A binder for this site has to cover an exposed β-sheet face where a few apolar and aromatic side chains sit among many lysines and arginines, burying the former while accommodating the charge of the latter. The target is a beta-lactamase-inhibitor-like PepSY-like domain-containing protein. All structures and binding effects here are predicted, and none is measured.

Target sequence: MKSLKFILQIAFILLFATDYTMAQDSKTMLKAERIKSDQLPPEVIDAYKKKYPNANLKQIVKIPLNVYKEDWQIDELEHPDGSEQFYKLYLTGTNMHLEALYDAEGNLVRANEVAKNVKMPKKIGDYVYNNYKSYHVKSDKVKRLIEPNAINAEWEILVVKGKEKKRLLFDTDGNFVKEK

Starting minibinder, the initial parent sequence: EEEYDLKNLTKDQFASLMFKAAMEADDDDELVATIKEILSATGKIDPDKLADNGSDSFYDQALDAYLAQ

In silico complex, binder last:
Amino acid sequence: MKSLKFILQIAFILLFATDYTMAQDSKTMLKAERIKSDQLPPEVIDAYKKKYPNANLKQIVKIPLNVYKEDWQIDELEHPDGSEQFYKLYLTGTNMHLEALYDAEGNLVRANEVAKNVKMPKKIGDYVYNNYKSYHVKSDKVKRLIEPNAINAEWEILVVKGKEKKRLLFDTDGNFVKEK
Amino acid sequence: EEEYDLKNLTKDQFASLMFKAAMEADDDDELVATIKEILSATGKIDPDKLADNGSDSFYDQALDAYLAQ
């Protein structure tokens, strides 16, 4: 397989995040399944269109509670409506891709966002200007983990000088984290 | 550990792989190149039949083409 490092990174993250044992014996296993938009609860439709009005819904995966708990390590007490169903939405827009997880009542549980060509905060721009004067910015990207009460961001600024590339990482507050 | 069979990706696996490509790509050119490699590896969609009018458009076309199967 050509992307062995990429696959190993995925497996490492999943093993850490999904400490799943195969010791369970009595379960009716429902699978994650692709569904059409007319099978979404109206509350989910209203929620994503309100929050992301310019995005196109590309795919929906209906996720049963048992798969949800294993993949996301969420306590059983956190299914507020007693629903055994969650909905993972793949949304796209101009310079934006989103993977959003909703419960059946339209509450956003978690979203991963990749946005590019977003005006970077002044603090980040100043840092790059002052510390990488001989480089120019080729691209910017922000990755956001969006939860009900928190947004955590990682800014990735690609700077180039000839054939040299450096990826500069900044945190939610615009503080420099490291060079990659 | 999880290994994708690129010849037999489910629609969910394809969408997930595309999103991970967007997360990991350095820039738009790399994203488009990665998507072309994924499509070629599936053997189901010829990437040369898609218009390369920017990474957003290419991403959408690739996703629409694979999901329409």
């Amino acid at each position: 397989m050509k992307s062995l490092k990429f696959i190993l990174q995925i497996a490492f993250i999943l093993l850490f995040a999904t400490d799943y044992t195969m010791a369970q014996d009595s379960k009716t296993m429902l699978k994650a399944e692709r569904i059409k938009s007319d099978q979404l609860p109206p509350e989910v439709i209203d929620a994503y269109k309100k929050k992301y009005p310019n995005a196109n819904l590309k795919q929906i995966v209906k996720i049963p509670l048992n798969v949800y708990k294993e993949d996301w390590q969420i306590d059983e007490l956190e299914h507020p409506d007693g629903s055994e169903q969650f909905y993972k939405l793949y949304l796209t827009g101009t310079n934006m891709h989103l993977e959003a997880l909703y419960d059946a009542e339209g509450n956003l549980v978690r979203a991963n966002e990749v946005a590019k060509n977003v005006k970077m905060p002044k603090k980040i721009g100043d840092y790059v200007y002052n510390n990488y004067k001989s480089y120019h910015v080729k691209s910017d990207k922000v990755k956001r983990l969006i939860e009900p009460n928190a947004i955590n961001a990682e800014w990735e600024i690609l700077v180039v000088k000839g054939k040299e590339k450096k990826r500069l990482l900044f945190d939610t507050d615009g503080n420099f984290v490291k060079e990659k | 550990e999880e290994e994708y069979d690129l010849k037999n990706l489910t629609k969910d696996q394809f969408a997930s792989l595309m999103f991970k490509a967007a997360m990991e790509a350095d820039d738009d050119d790399e994203l488009v190149a990665t998507i072309k490699e994924i499509l070629s590896a599936t053997g189901k969609i010829d990437p040369d039949k898609l218009a390369d009018n920017g990474s957003d458009s290419f991403y959408d076309q690739a996703l629409d083409a694979y999901l329409a199967q």

The first design combines A15L, F19M and A22W along helix 1. A15 rests on target Y90, A22 on target H97, and F19 on a target patch of H97, L98, E99, N112 and V114. By the score it is level with the parent sequence, which stays. The binder shifts and W22 reaches target N95, M96 and K116, but binder D27 loses its salt bridge to target K138, so gains and losses may cancel.

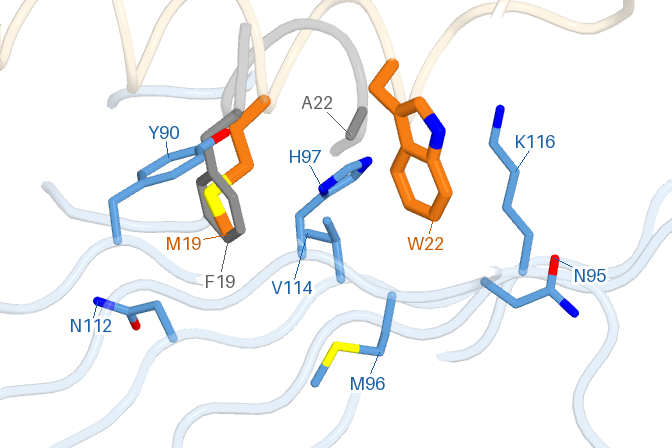
F19M and A22W, with old side chains gray, new ones orange, and target residues including H97, V114 and K116 blue. Throughout, dashed lines are the polar contacts of just the one model drawn; the text follows the consensus of the predictions, so the two can differ.

Next come A15I, K20V and A25W, at positions touching target Y90, I10 and, through a backbone hydrogen bond, K141. This design is far inferior by the score. I15 adds target Q59, V20 moves to target I13, and W25 meets target K2 and F6. The added bulk may drive the accompanying shift, in which binder S55 loses target K116.

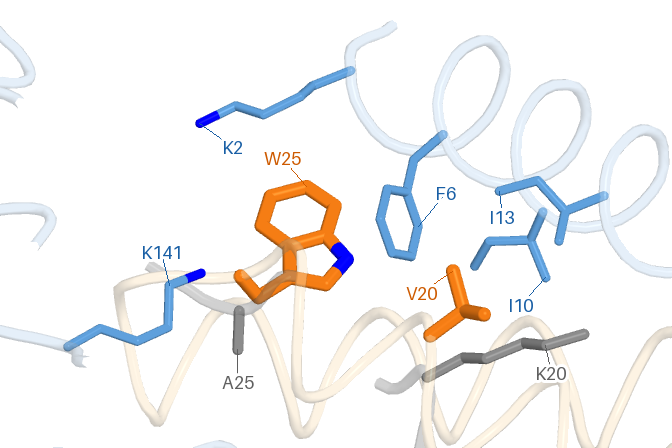
A25W and K20V with target K2, F6, I10, I13 and K141.

E24Y and L67I alter residues lying against target F6 and Q59. The model makes binding less likely. Y24 moves to target I13 as the binder shifts, while I67 keeps its partner. The contacts offer no clear cause.

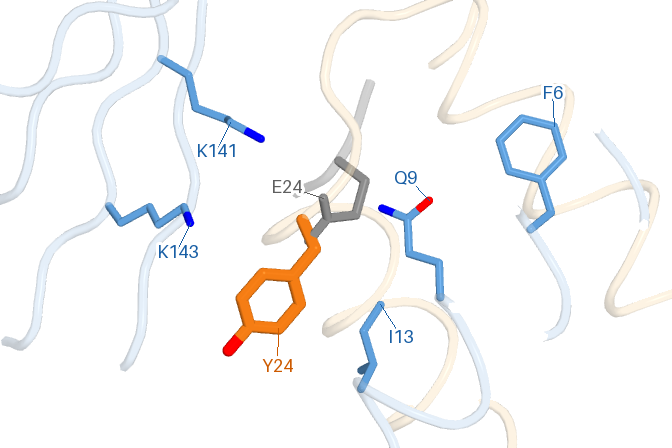
E24Y with target F6, I13 and K141.

K20W, D27Y and L67Q replace a contact with target I10, the salt bridge to target K138 and a contact with target Q59. Binding is much less likely, by the model, and the binder cannot be reliably placed. Losing an acid beside a lysine may contribute.

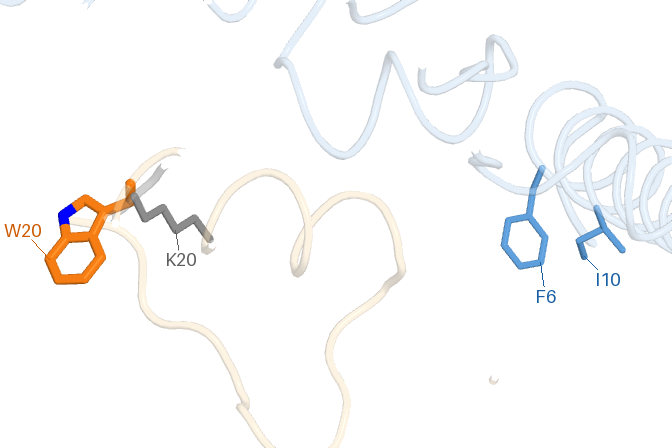
K20W with target F6 and I10.

E1V changes a residue that grazes target L15, and K11F removes a positive charge beside target R34. By the score, the pair is inferior. F11 turns to target Q59; any relief of repulsion is apparently outweighed.

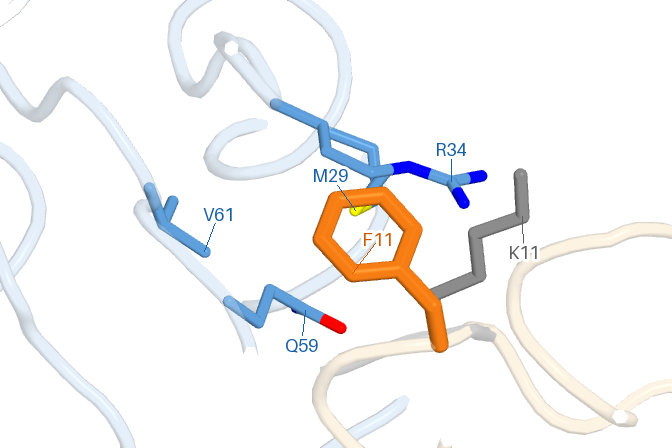
K11F with target R34 and Q59, the old binder laid onto the new pose.

E24T, D56V and D64Y remove acids. E24 touches target F6, D56 engages target K116 and the N95 backbone, and D64 pairs with target K58. The result is far inferior by the score, with no dependable structure. The lost helix 3 salt bridges are plausible culprits.

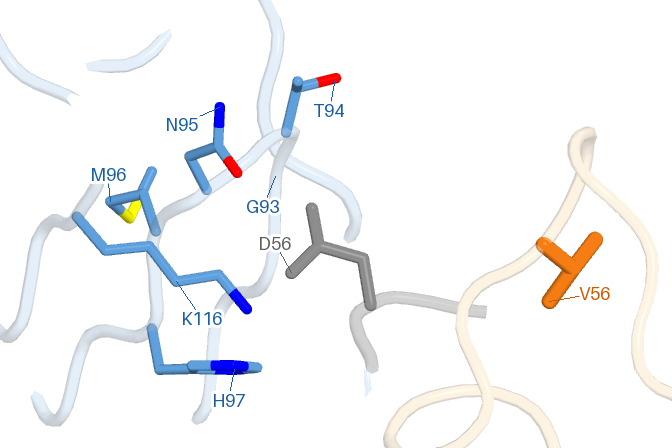
D56V laid onto the parent's pose, with target N95 and K116.

D56N neutralizes that same aspartate, and D60K replaces a hydrogen-bond partner of target T92. The model finds binding far less likely and settles on no arrangement. Probably helix 3 needs negative charge opposite target K58 and K116.

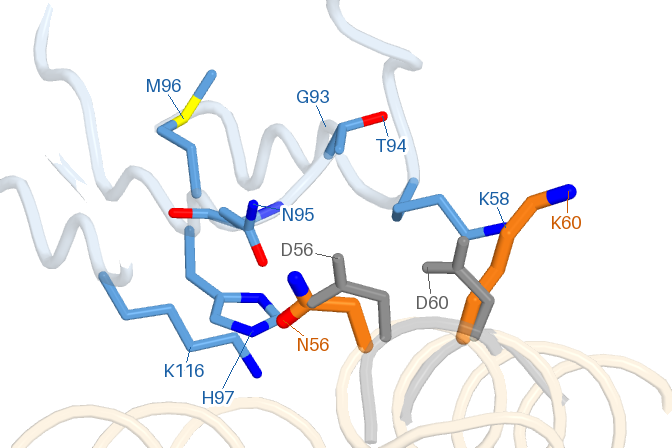
D56N and D60K laid onto the parent's pose, with target K58, N95 and K116.

F19N, S55E and L67H change the ring on the target's H97 patch, a hydrogen bond to target K116 and the contact with target Q59. This set is greatly inferior by the score, and its placement is uncertain. A small amide probably covers the patch poorly, though its effect is not isolated.

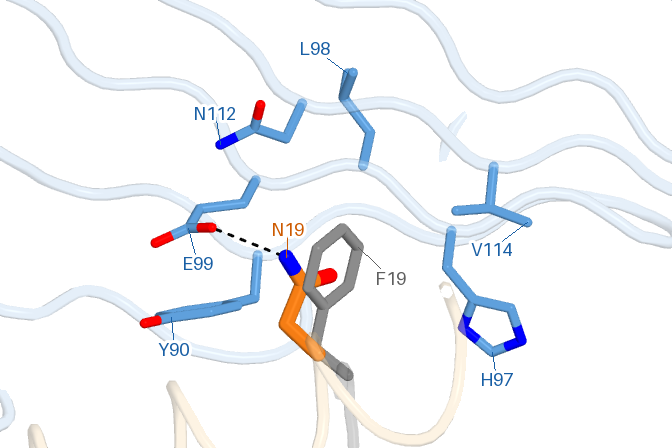
F19N with target H97, L98, E99, N112 and V114.

In S16G, E24P and D27E, the old residues skim target Y90, touch target F6 and pair with target K138. Here the model rates binding much less likely. No reliable complex emerges; glycine and proline may both destabilize helix 1.

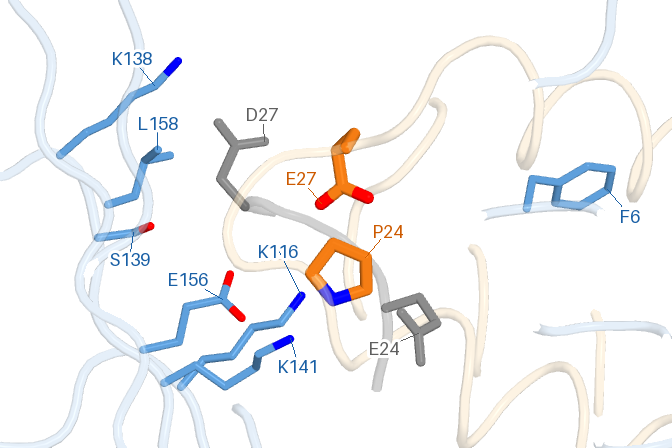
E24P and D27E with target F6, K138 and K141.

E2D, E3D and L6M affect N-terminal residues without lasting target contacts. The score is essentially unchanged, and they are not kept. Although the binder shifts, the new side chains also find no partner, which likely explains the tie.

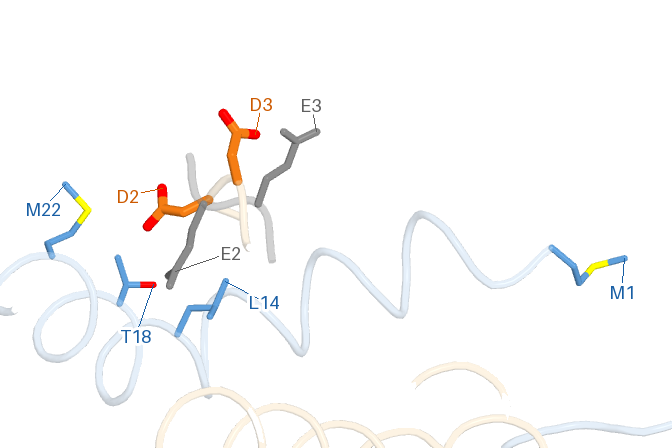
E2D and E3D with target M1, L14, T18 and M22.

S16Q, F19M and L63E alter residues near target Y90, on the H97 patch and against target K58. The design proves far inferior by the score and has no trustworthy pose. F19M was tolerated earlier, so suspicion falls on its companions or the combination.

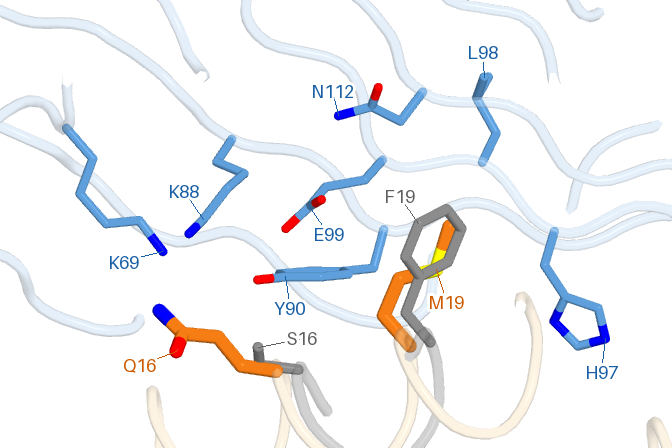
F19M and S16Q with target K88, Y90 and H97.

F19L trims the patch residue, E24R reverses the charge beside target F6, and D28Q neutralizes a salt-bridge partner of target K116. By the model, binding is about as likely as before, and the parent sequence stands. L19 holds only the target's H97–E99 stretch, R24 makes marginal contact, and Q28 still touches target K116. Binder M23 spreads onto target N112 and E113, perhaps compensating.

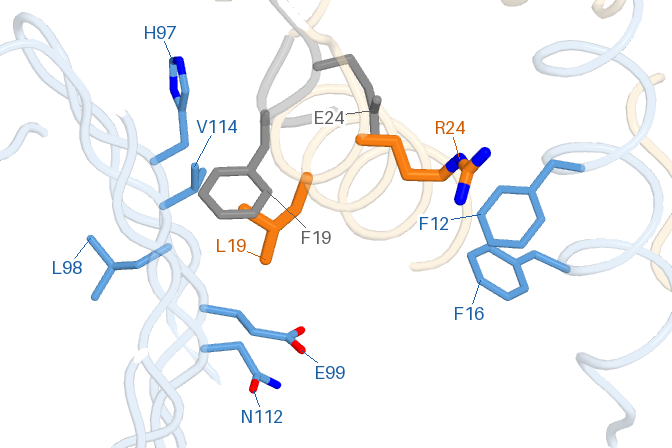
F19L and E24R with target H97, L98, E99 and N112.

E2K reverses a charge with no steady partner, while F19Y adds a hydroxyl to the ring on the patch. By the score this is far inferior. Y19 hydrogen-bonds to the target's N112 backbone but loses target V114. Burying the hydroxyl may cost more than the bond returns, though E2K could also matter.

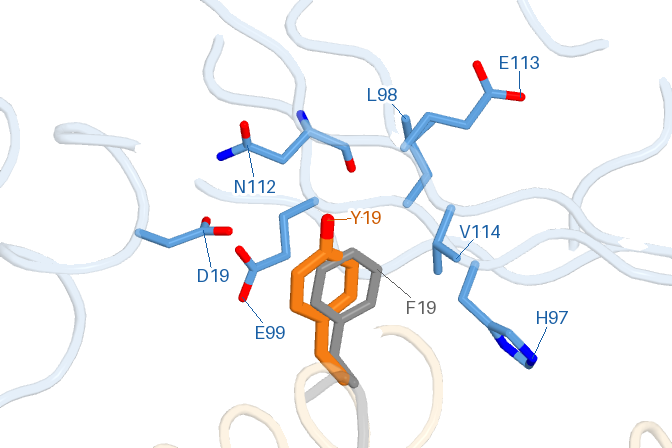
F19Y with target H97, N112 and V114.

Y4F lies off the interface, and M23E replaces a methionine against target V114 and K143. The design ties by the score and is not carried forward. E23 keeps those contacts and the backbone bond to target K141, so its methylenes may substitute for methionine's.

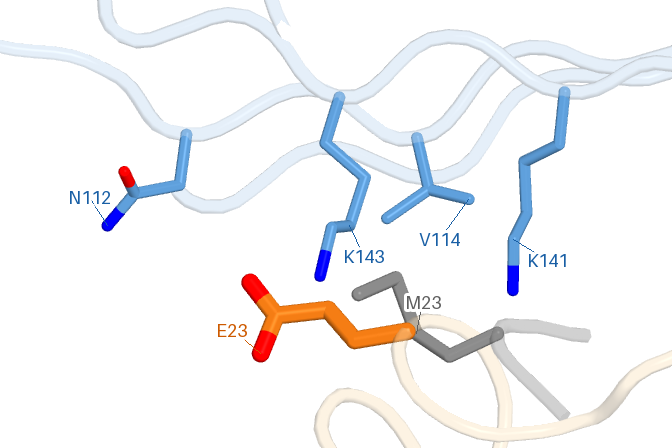
M23E with target V114, K141 and K143.

E2I and S16K change a residue without a regular partner and one that brushes target Y90. This design is more likely to bind, by the model, and becomes the parent sequence. I2 lies against F16 and Y20 in the target's N-terminal segment, and binder L17 gains target L14. Since K16 approaches the like-charged target K88, hydrophobic burial is the easier explanation, but neither mutation is tested alone.

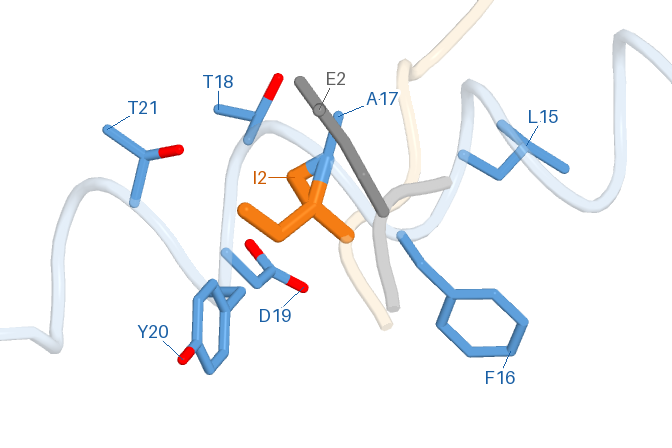
E2I with target F16 and Y20, the old binder laid onto the new pose.

K7E and T42S fall outside the interface, whereas D26A removes an acid now paired with target K2 and R167. The set is superior by the score, and all three are kept. A26 retains the backbone bond to target S139 and rests against target R167, which gains a backbone hydrogen bond with binder E24. A smaller residue may let the loop settle better, although the distant mutations could contribute.

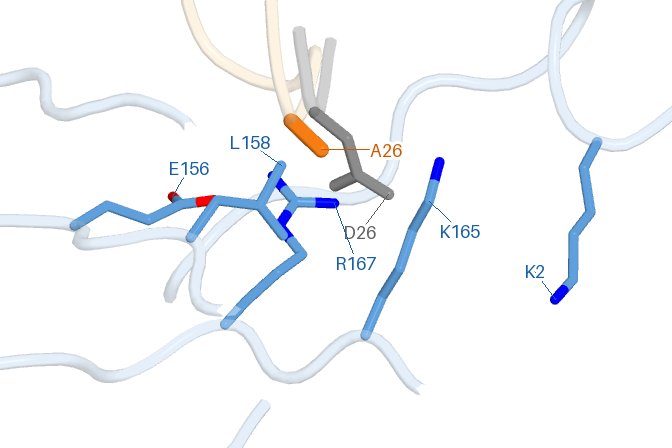
D26A with target K2, L158 and R167.

A15P changes the residue on target Y90, M23E returns beside target V114 and K143, and K49Q alters a loop residue with no stable contact. The model makes binding more likely, and the mutations are adopted. P15 touches target Q59 as well as Y90, E23 keeps its side-chain neighbours, and binder D12 switches its salt bridge from target K88 to R34. M23E was part of an earlier tie, so the gain may owe more to proline or the new background.

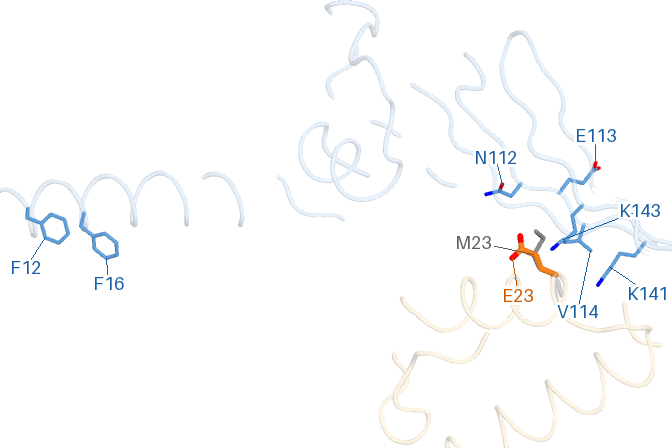
M23E with target N112, V114, K141 and K143.

That design is the best overall, far superior to the start by the score, with a confidently predicted interface. It carries E2I, K7E, A15P, S16K, M23E, D26A, T42S and K49Q.

Final sequence: EIEYDLENLTKDQFPKLMFKAAEEAADDDELVATIKEILSASGKIDPDQLADNGSDSFYDQALDAYLAQ

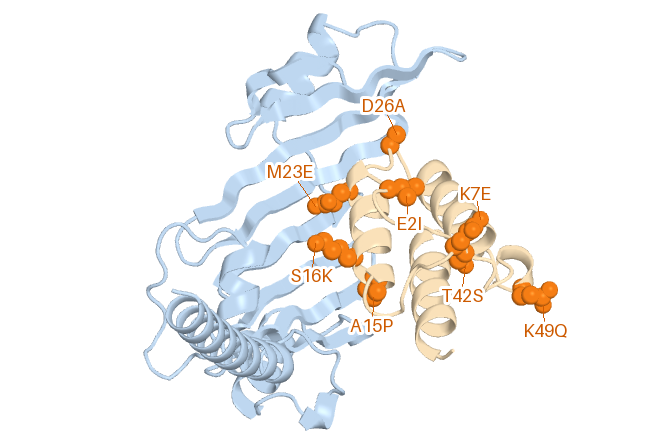
The final complex, with the target pale blue, the binder pale orange, and side chains that differ from the start as orange spheres.

The predictions favor an apolar residue at binder position 19, over target H97, L98 and V114. Phenylalanine persists, and leucine and methionine are tolerated in some combinations. Around it they favor acids facing target lysines: D27 at K138, D28 and D56 at K116, and D60 and D64 at K58, although D28 can become glutamine in one setting. Binder residues 23 to 26 supply backbone hydrogen bonds, with methionine or glutamate acceptable at 23.

Compact residues at binder positions 15 and 26 accompany gains, as does I2, though its contacts are absent from the final interface. The predictions disfavor polar groups at 19, loss of the helix 3 acids, tryptophan at 20 or 25, and glycine at 16 with proline at 24, each a lesson inferred from mutations made in groups.